# Nanobody mutations against an aphid MADF domain-containing protein

The target is a MADF domain-containing protein from Aphididae.

Target sequence: MANRWSEETTLKFVQLYREHENLWNMFIPEYRNRDARSSSMEAIASELNITIKEVPKKIKALRSTYYLELAKIEKSKASGSGTNLVYKPLLPWFDDMNHIMKTATVKEKQTYSNFVSKIIIY

Starting nanobody, numbered sequentially like the target: EVQLVESGGGLVQPGGSLRLSCAASGRIGIPVELGWYRQAPGKGRELVAGIRVLLKLTGYADSVKGRFTISRDNAKNTLYLQMNSLRPEDTAVYYCAFLLLEDVGGEYYLKEYWGQGTLVTVSS

Co-folded model of the target and the binder:
Amino acid sequence: MANRWSEETTLKFVQLYREHENLWNMFIPEYRNRDARSSSMEAIASELNITIKEVPKKIKALRSTYYLELAKIEKSKASGSGTNLVYKPLLPWFDDMNHIMKTATVKEKQTYSNFVSKIIIY
Amino acid sequence: EVQLVESGGGLVQPGGSLRLSCAASGRIGIPVELGWYRQAPGKGRELVAGIRVLLKLTGYADSVKGRFTISRDNAKNTLYLQMNSLRPEDTAVYYCAFLLLEDVGGEYYLKEYWGQGTLVTVSS
Repeated sequence: MANRWSEETTLKFVQLYREHENLWNMFIPEYRNRDARSSSMEAIASELNITIKEVPKKIKALRSTYYLELAKIEKSKASGSGTNLVYKPLLPWFDDMNHIMKTATVKEKQTYSNFVSKIIIY
Repeated sequence: EVQLVESGGGLVQPGGSLRLSCAASGRIGIPVELGWYRQAPGKGRELVAGIRVLLKLTGYADSVKGRFTISRDNAKNTLYLQMNSLRPEDTAVYYCAFLLLEDVGGEYYLKEYWGQGTLVTVSS
């Protein structure tokens, strides 16, 4: 069977994925916890009535689609097509995935929190 | 297919520097994530430094921040890791990894490529 989900089901999956931070946030300890990861995948699978094995497959598929959309955006900015119009993804889940992928990067923490903490201690 | 060739590893004293290179050859798709990983004896492989190309984000493991710098040369499809102020705990096999978005039969897929690794030993 072709494994194309409805737009509504896919949005729900991405929203559930976003809520299970230990599946994508490498800055929390639960990210490296095998049992926590399995429990999160089971919760997503149960909520959507899909198999546990489908969860990581769908995550990979969504990452692929997400990066393809990013490539379209970047091409629309850099191409000599002669338009200011930047490609806009029509996927309702794009913003949720964008949040996940930007937060899941190896980006340094914001210094504002550290600055406020230092001031209080002084 | 895509091949990654790492170079620049070796033996160095604490406080020293090394520059690792990772040259990609073959049919290179759209690079989306590039990174350096390391694996010390008895430990799992860990991300050291990475670039999310399309998001223009660069990041480092806390243990190497301020000492290591990741960079790339798009024209040569080459990824670099400049390692300064090396410590004995940096001793590991270092691997480069490219995550490419590839067109296969009219559909795009993410494909992960790894080098064979280059040994870095930091010892007095």

All structures and outcomes here are computed, not measured.

## Trial 1

Problem: The reference, meaning the best design so far, is the starting nanobody. What does L55P in its CDR2 do?

Solution: It is predicted to weaken binding greatly. Leucine rests against target L70, M101 and K102, whereas the proline variant cannot be placed reliably. Proline's rigid ring may distort the loop.

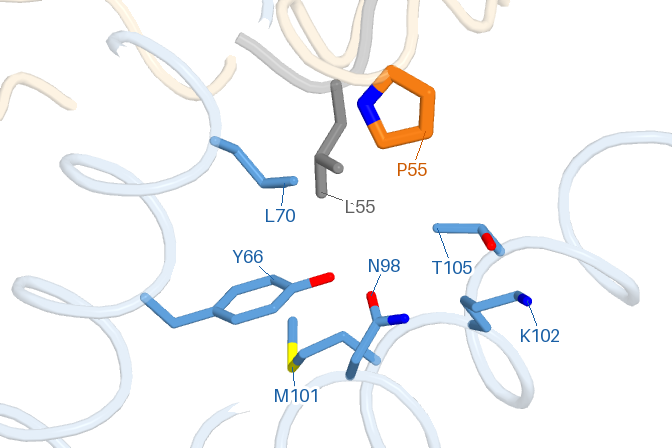
L55P near target L70, M101 and K102, with the old side chain gray, the new one orange and target residues blue. The close-ups each come from a single predicted structure, whose polar contacts are dashed; a bond that most other predictions lack is treated as absent in the text.

## Trial 2

Problem: How does L55I in CDR2 fare?

Solution: This mutation is predicted to impair binding. Isoleucine only grazes target L70 and T105, the binder shifts, and its L57 leaves target K102. Branching next to the backbone probably fits poorly here. The reference stays.

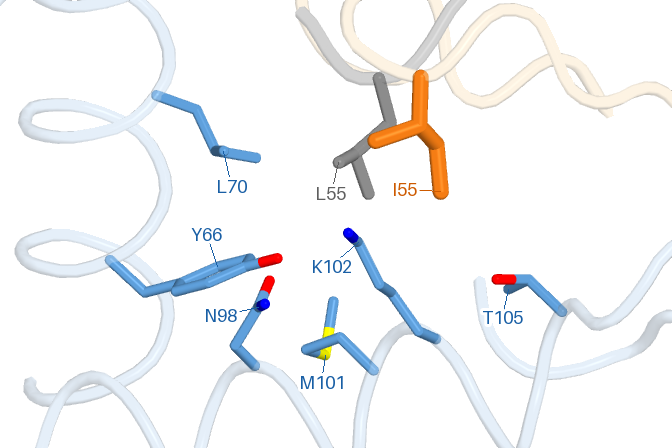
L55I with target L70, M101, K102 and T105.

## Trial 3

Problem: What follows from K56R+L99E, in CDR2 and CDR3?

Solution: The pair is predicted to improve binding and becomes the reference. Arginine keeps lysine's salt bridge to target E74. Glutamate forms a salt bridge with target R63, which leucine only brushed, and the binder repositions. The new charge pairing is a plausible cause, but neither mutation is tested alone.

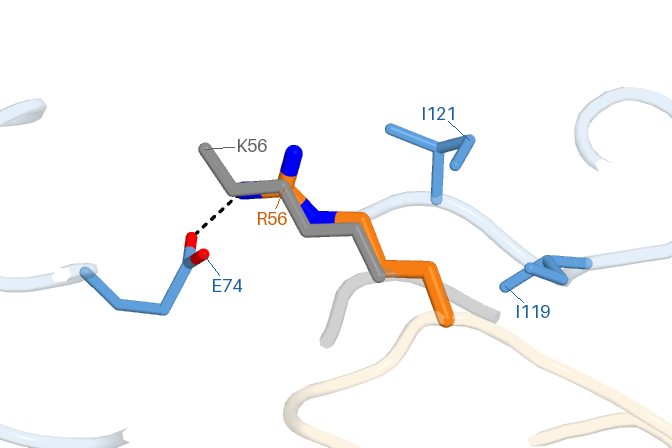
K56R beside target E74.

## Trial 4

Problem: How does R52E+L57S, both in CDR2, compare with the new reference?

Solution: It is predicted to weaken binding. Arginine lies against target M101 and T105 and hydrogen-bonds to the M101 backbone. In a shifted arrangement, glutamate keeps T105 but bonds to target Y67 instead. Serine gives up leucine's packing against target K102 and only skims T105. Either loss could matter, and the pair is dropped.

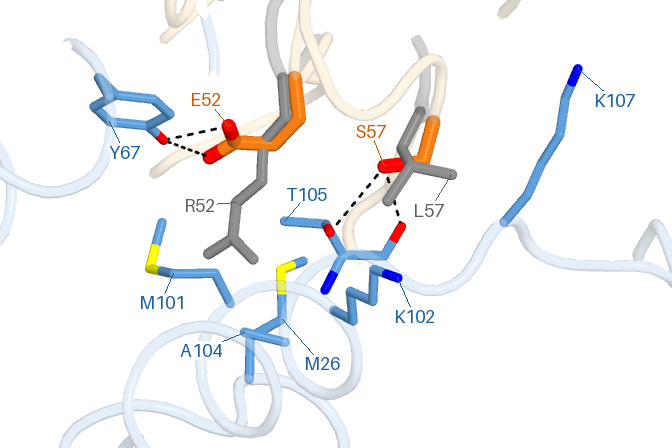
R52E+L57S with target Y67, M101, K102 and T105.

## Trial 5

Problem: What about R52V+R56G in CDR2?

Solution: These mutations are predicted to impair binding and are not kept. Valine touches target Y67 and T105, but its side chain cannot replace arginine's hydrogen bond to the target M101 backbone. Glycine forfeits the salt bridge to target E74, and the binder moves. Losing either polar link may contribute.

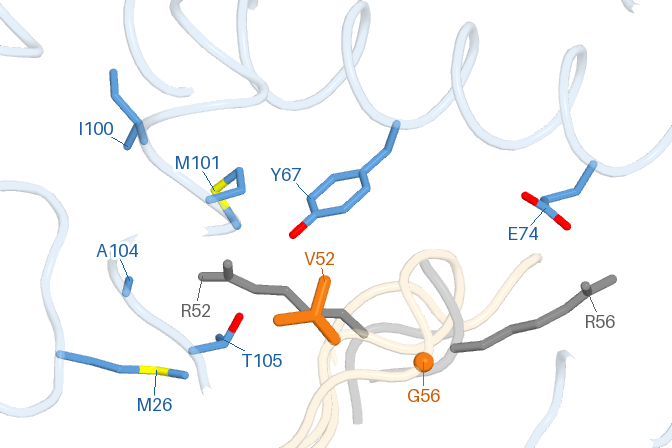
R52V+R56G with target Y67, E74, M101 and T105.

## Trial 6

Problem: What is the effect of E33S+L54M, in CDR1 and CDR2?

Solution: The pair is predicted to weaken binding sharply and is discarded. Serine loses glutamate's salt bridge to target R63 and its hydrogen bond and packing with target Y67. As the binder shifts, methionine keeps leucine's contact with target L70 but trades A71 for Y67. The missing acid is a likely, though unisolated, cause.

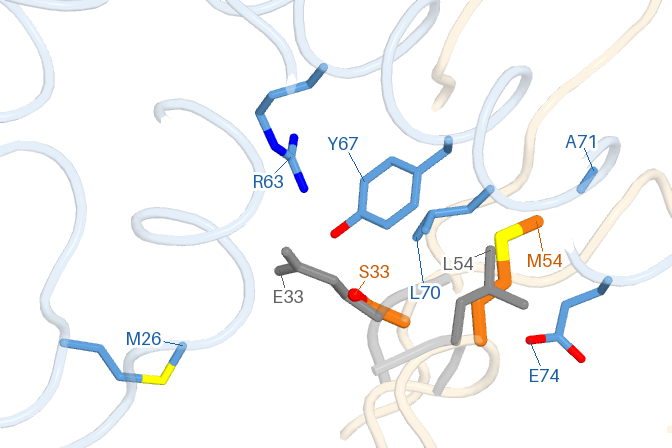
E33S+L54M with target R63, Y67, L70 and A71.

## Trial 7

Problem: How does E33R+L55F, in CDR1 and CDR2, perform?

Solution: It is predicted to impair binding severely. Arginine replaces the salt bridge to target R63 with a likely repulsion. Phenylalanine keeps leucine's partners and adds target T105. The binder shifts, pulling its L47 off target M26 and F27 and breaking its R52 bond to the target M101 backbone. Charge or bulk could be responsible, and the reference stands.

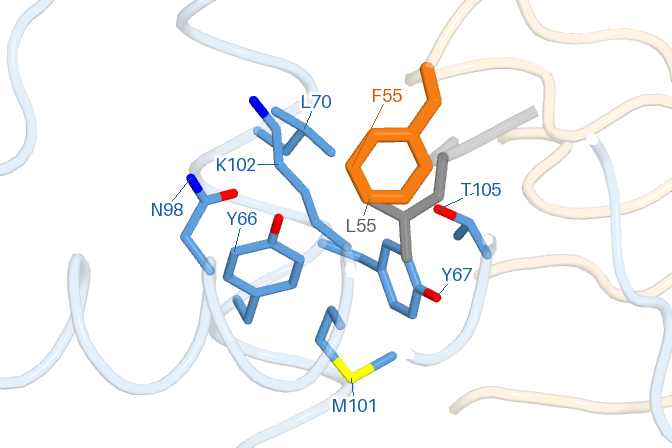
L55F with target L70, M101, K102 and T105.

## Trial 8

Problem: What does L110Q in CDR3 do?

Solution: Glutamine is predicted to weaken binding. Leucine nestles against target R63, S64 and Y67, which glutamine meets only lightly, and binder L101 loses target L68. This spot seems to favor nonpolar packing despite its polar neighbors, so leucine stays.

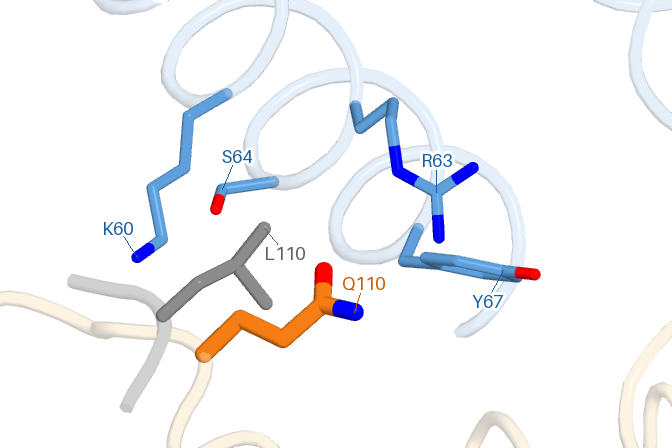
L110Q with target R63, S64 and Y67.

## Trial 9

Problem: What happens with E107K in CDR3?

Solution: It is predicted to leave binding about the same. Neither side chain makes lasting contact with the target, which probably explains why reversing the charge is tolerated. Glutamate is retained.

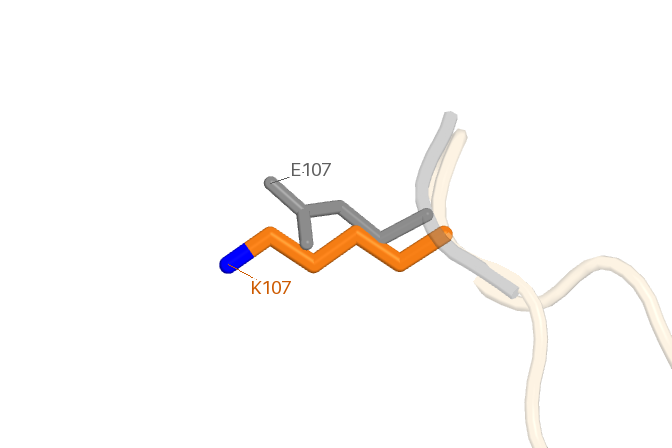
E107K, with no target residue near enough to draw.

## Trial 10

Problem: How does L55E in CDR2 fare?

Solution: It is predicted to strengthen binding greatly and becomes the reference. Glutamate keeps leucine's contacts with target L70 and K102, releases M101, and both leans on and hydrogen-bonds to target Y67. Its flexible stem and polar tip appear to suit this mixed surface.

The binder also resettles. Its E33 leaves target Y67 to touch M26 and hydrogen-bond to Y31, its framework Y37 bonds to target R32, and its R52 leaves target T105. The gain may therefore come from across the interface.

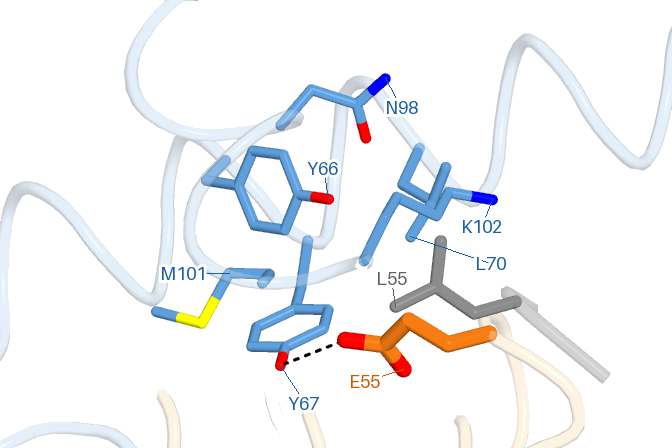
L55E with target Y67, L70, M101 and K102.

## Trial 11

Problem: Against this reference, what does G50D in CDR2 do?

Solution: Aspartate is predicted to impair binding heavily and is dropped. Glycine lies lightly against target M26 and F27, while aspartate only brushes target T105. The binder moves, breaking its E33 links to target Y31 and R63 and its Y37 bond to target R32. There is probably little room for a charged side chain beside this hydrophobic patch.

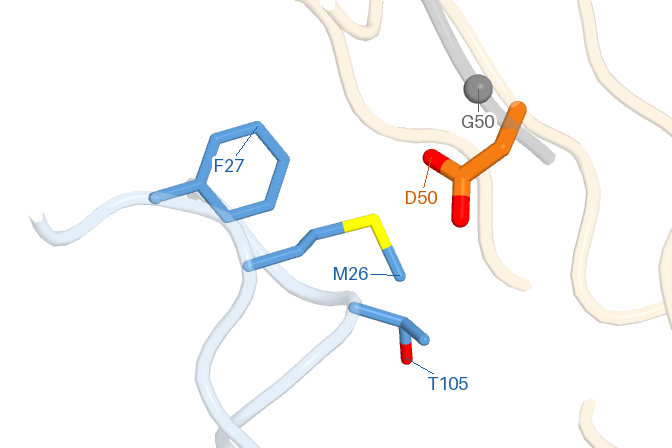
G50D with target M26, F27 and T105.

## Trial 12

Problem: What follows from I30G in CDR1?

Solution: The mutation is predicted to weaken binding greatly, so isoleucine stays. It only grazes target A71, and losing so light a contact hardly explains the result. Glycine may loosen the loop: the binder shifts, and its E33, Y37 and R52 lose target Y31, R32 and F27, respectively.

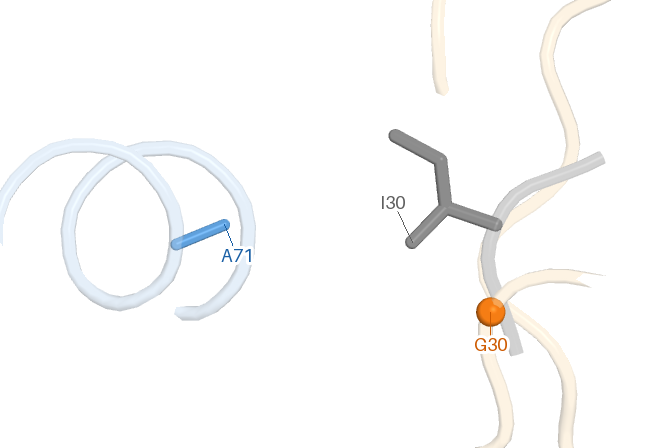
I30G near target A71.

## Trial 13

Problem: How does E33I+I51L, in CDR1 and CDR2, compare?

Solution: The pair is predicted to impair binding and is set aside. I33 still touches target M26 but cannot make glutamate's hydrogen bond to target Y31 or salt bridge to R63. Position 51 loses a faint contact with M26, and binder R52 leaves target M26 and F27. The result again suggests an acid suits position 33, though I51L may contribute.

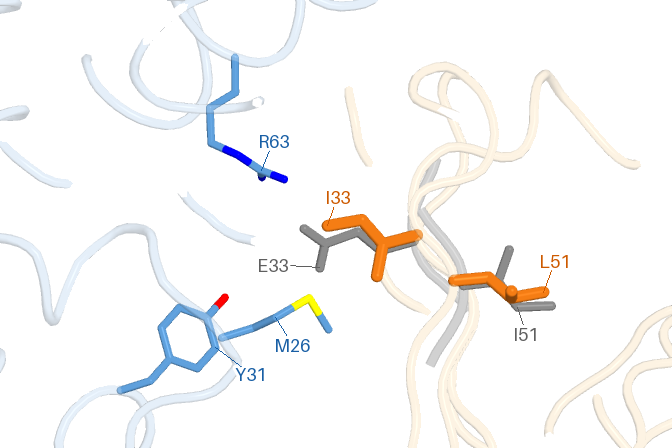
E33I+I51L with target M26, Y31 and R63.

## Trial 14

Problem: What is the effect of E55L+Y108H, in CDR2 and CDR3?

Solution: It is predicted to weaken binding sharply and is not kept. Leucine regains target M101 but loses Y67. Histidine keeps tyrosine's contact with target L68 and adds a backbone hydrogen bond to target S64. The binder shifts, its E33 returning from target M26 and Y31 to Y67, and its Y37 bond to target R32 breaks. This largely reverses trial 10, so E55L probably accounts for much of the loss.

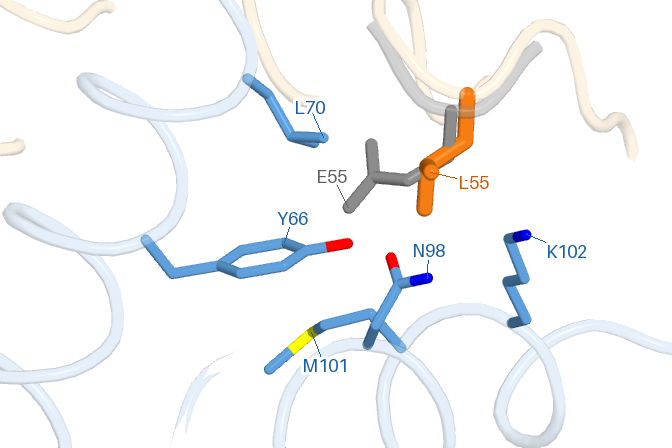
E55L with target L70, M101 and K102, the old binder overlaid on the new pose.

## Trial 15

Problem: What about D103E+E112D in CDR3?

Solution: Together they are predicted to impair binding, and the reference holds. Position 103 has no stable target partner either way. At 112, glutamate forms a salt bridge with target R32 that aspartate, one carbon shorter, apparently cannot reach. Binder E33 also loses target Y31, and binder R52 loses target F27.

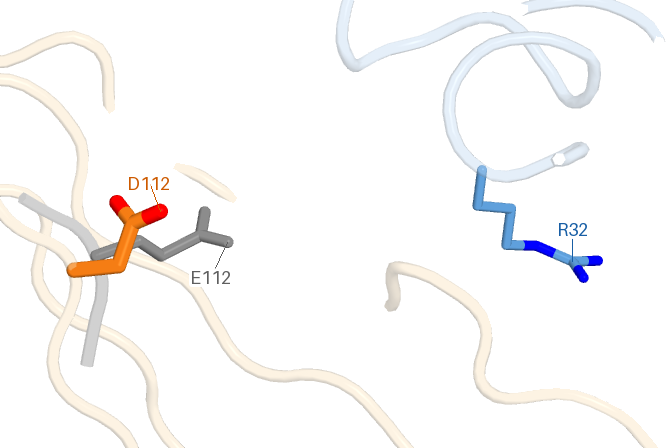
E112D beside target R32.

## Trial 16

Problem: What does L57I in CDR2 do?

Solution: It is predicted to leave binding essentially unchanged. Leucine rests against target T105, and isoleucine against target F27 instead. One packing contact seems to substitute for the other, and leucine remains.

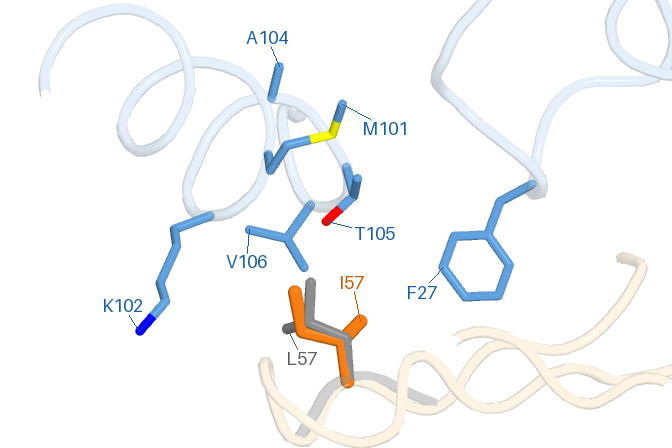
L57I with target F27 and T105.

## Trial 17

Problem: How does R56L+G59Q in CDR2 perform?

Solution: The pair is predicted to weaken binding greatly and is discarded. Leucine loses arginine's salt bridge to target E74. Glutamine presses against target M26, where glycine only skimmed target F27 and V106. The binder shifts, separating its E33 from target M26 and Y31 and its Y37 from target R32. Lost charge, added bulk or both could be responsible.

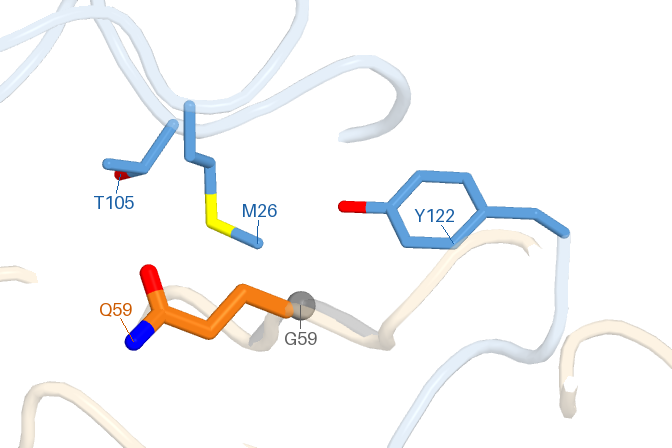
G59Q with target M26 and T105, the old binder overlaid on the new pose.

## The best design and what the target wants

The best design carries L55E+K56R+L99E. It is predicted to bind far better than the starting nanobody, with a confidently modelled interface.

Final sequence: EVQLVESGGGLVQPGGSLRLSCAASGRIGIPVELGWYRQAPGKGRELVAGIRVLERLTGYADSVKGRFTISRDNAKNTLYLQMNSLRPEDTAVYYCAFELLEDVGGEYYLKEYWGQGTLVTVSS

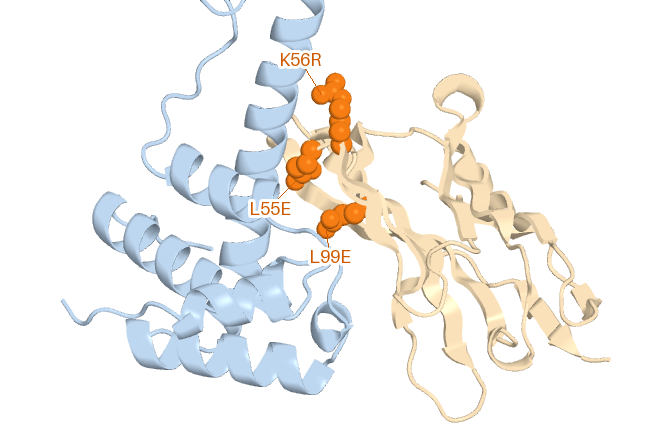
The final complex, with the target pale blue, the binder pale orange and side chains that differ from the start as orange spheres.

The predictions favor complementary charges: binder E33 and E99 against target R63, binder E112 against target R32, and a basic residue at binder 56 against target E74. Most of this evidence comes from paired mutations. The clearest single gain is glutamate at binder 55, hydrogen-bonding to target Y67. Binder R52 bonds to Y67 and the target M101 backbone, while binder Y37 bonds to target R32.

Nonpolar packing completes the modelled interface, with binder L110 against target R63 and S64, binder L101 against target Y67 and L68, binder L54 against target L70 and A71, and binder L47 against target M26 and F27. Binder position 57 accepts leucine or isoleucine, and 107 tolerates either charge.

The predictions argue against proline or isoleucine at binder 55, aspartate at 50, glycine at 30 and glutamine at 110. Less directly, they also disfavor removing the charges at 33 and 56, replacing R52, enlarging G59 or shortening E112.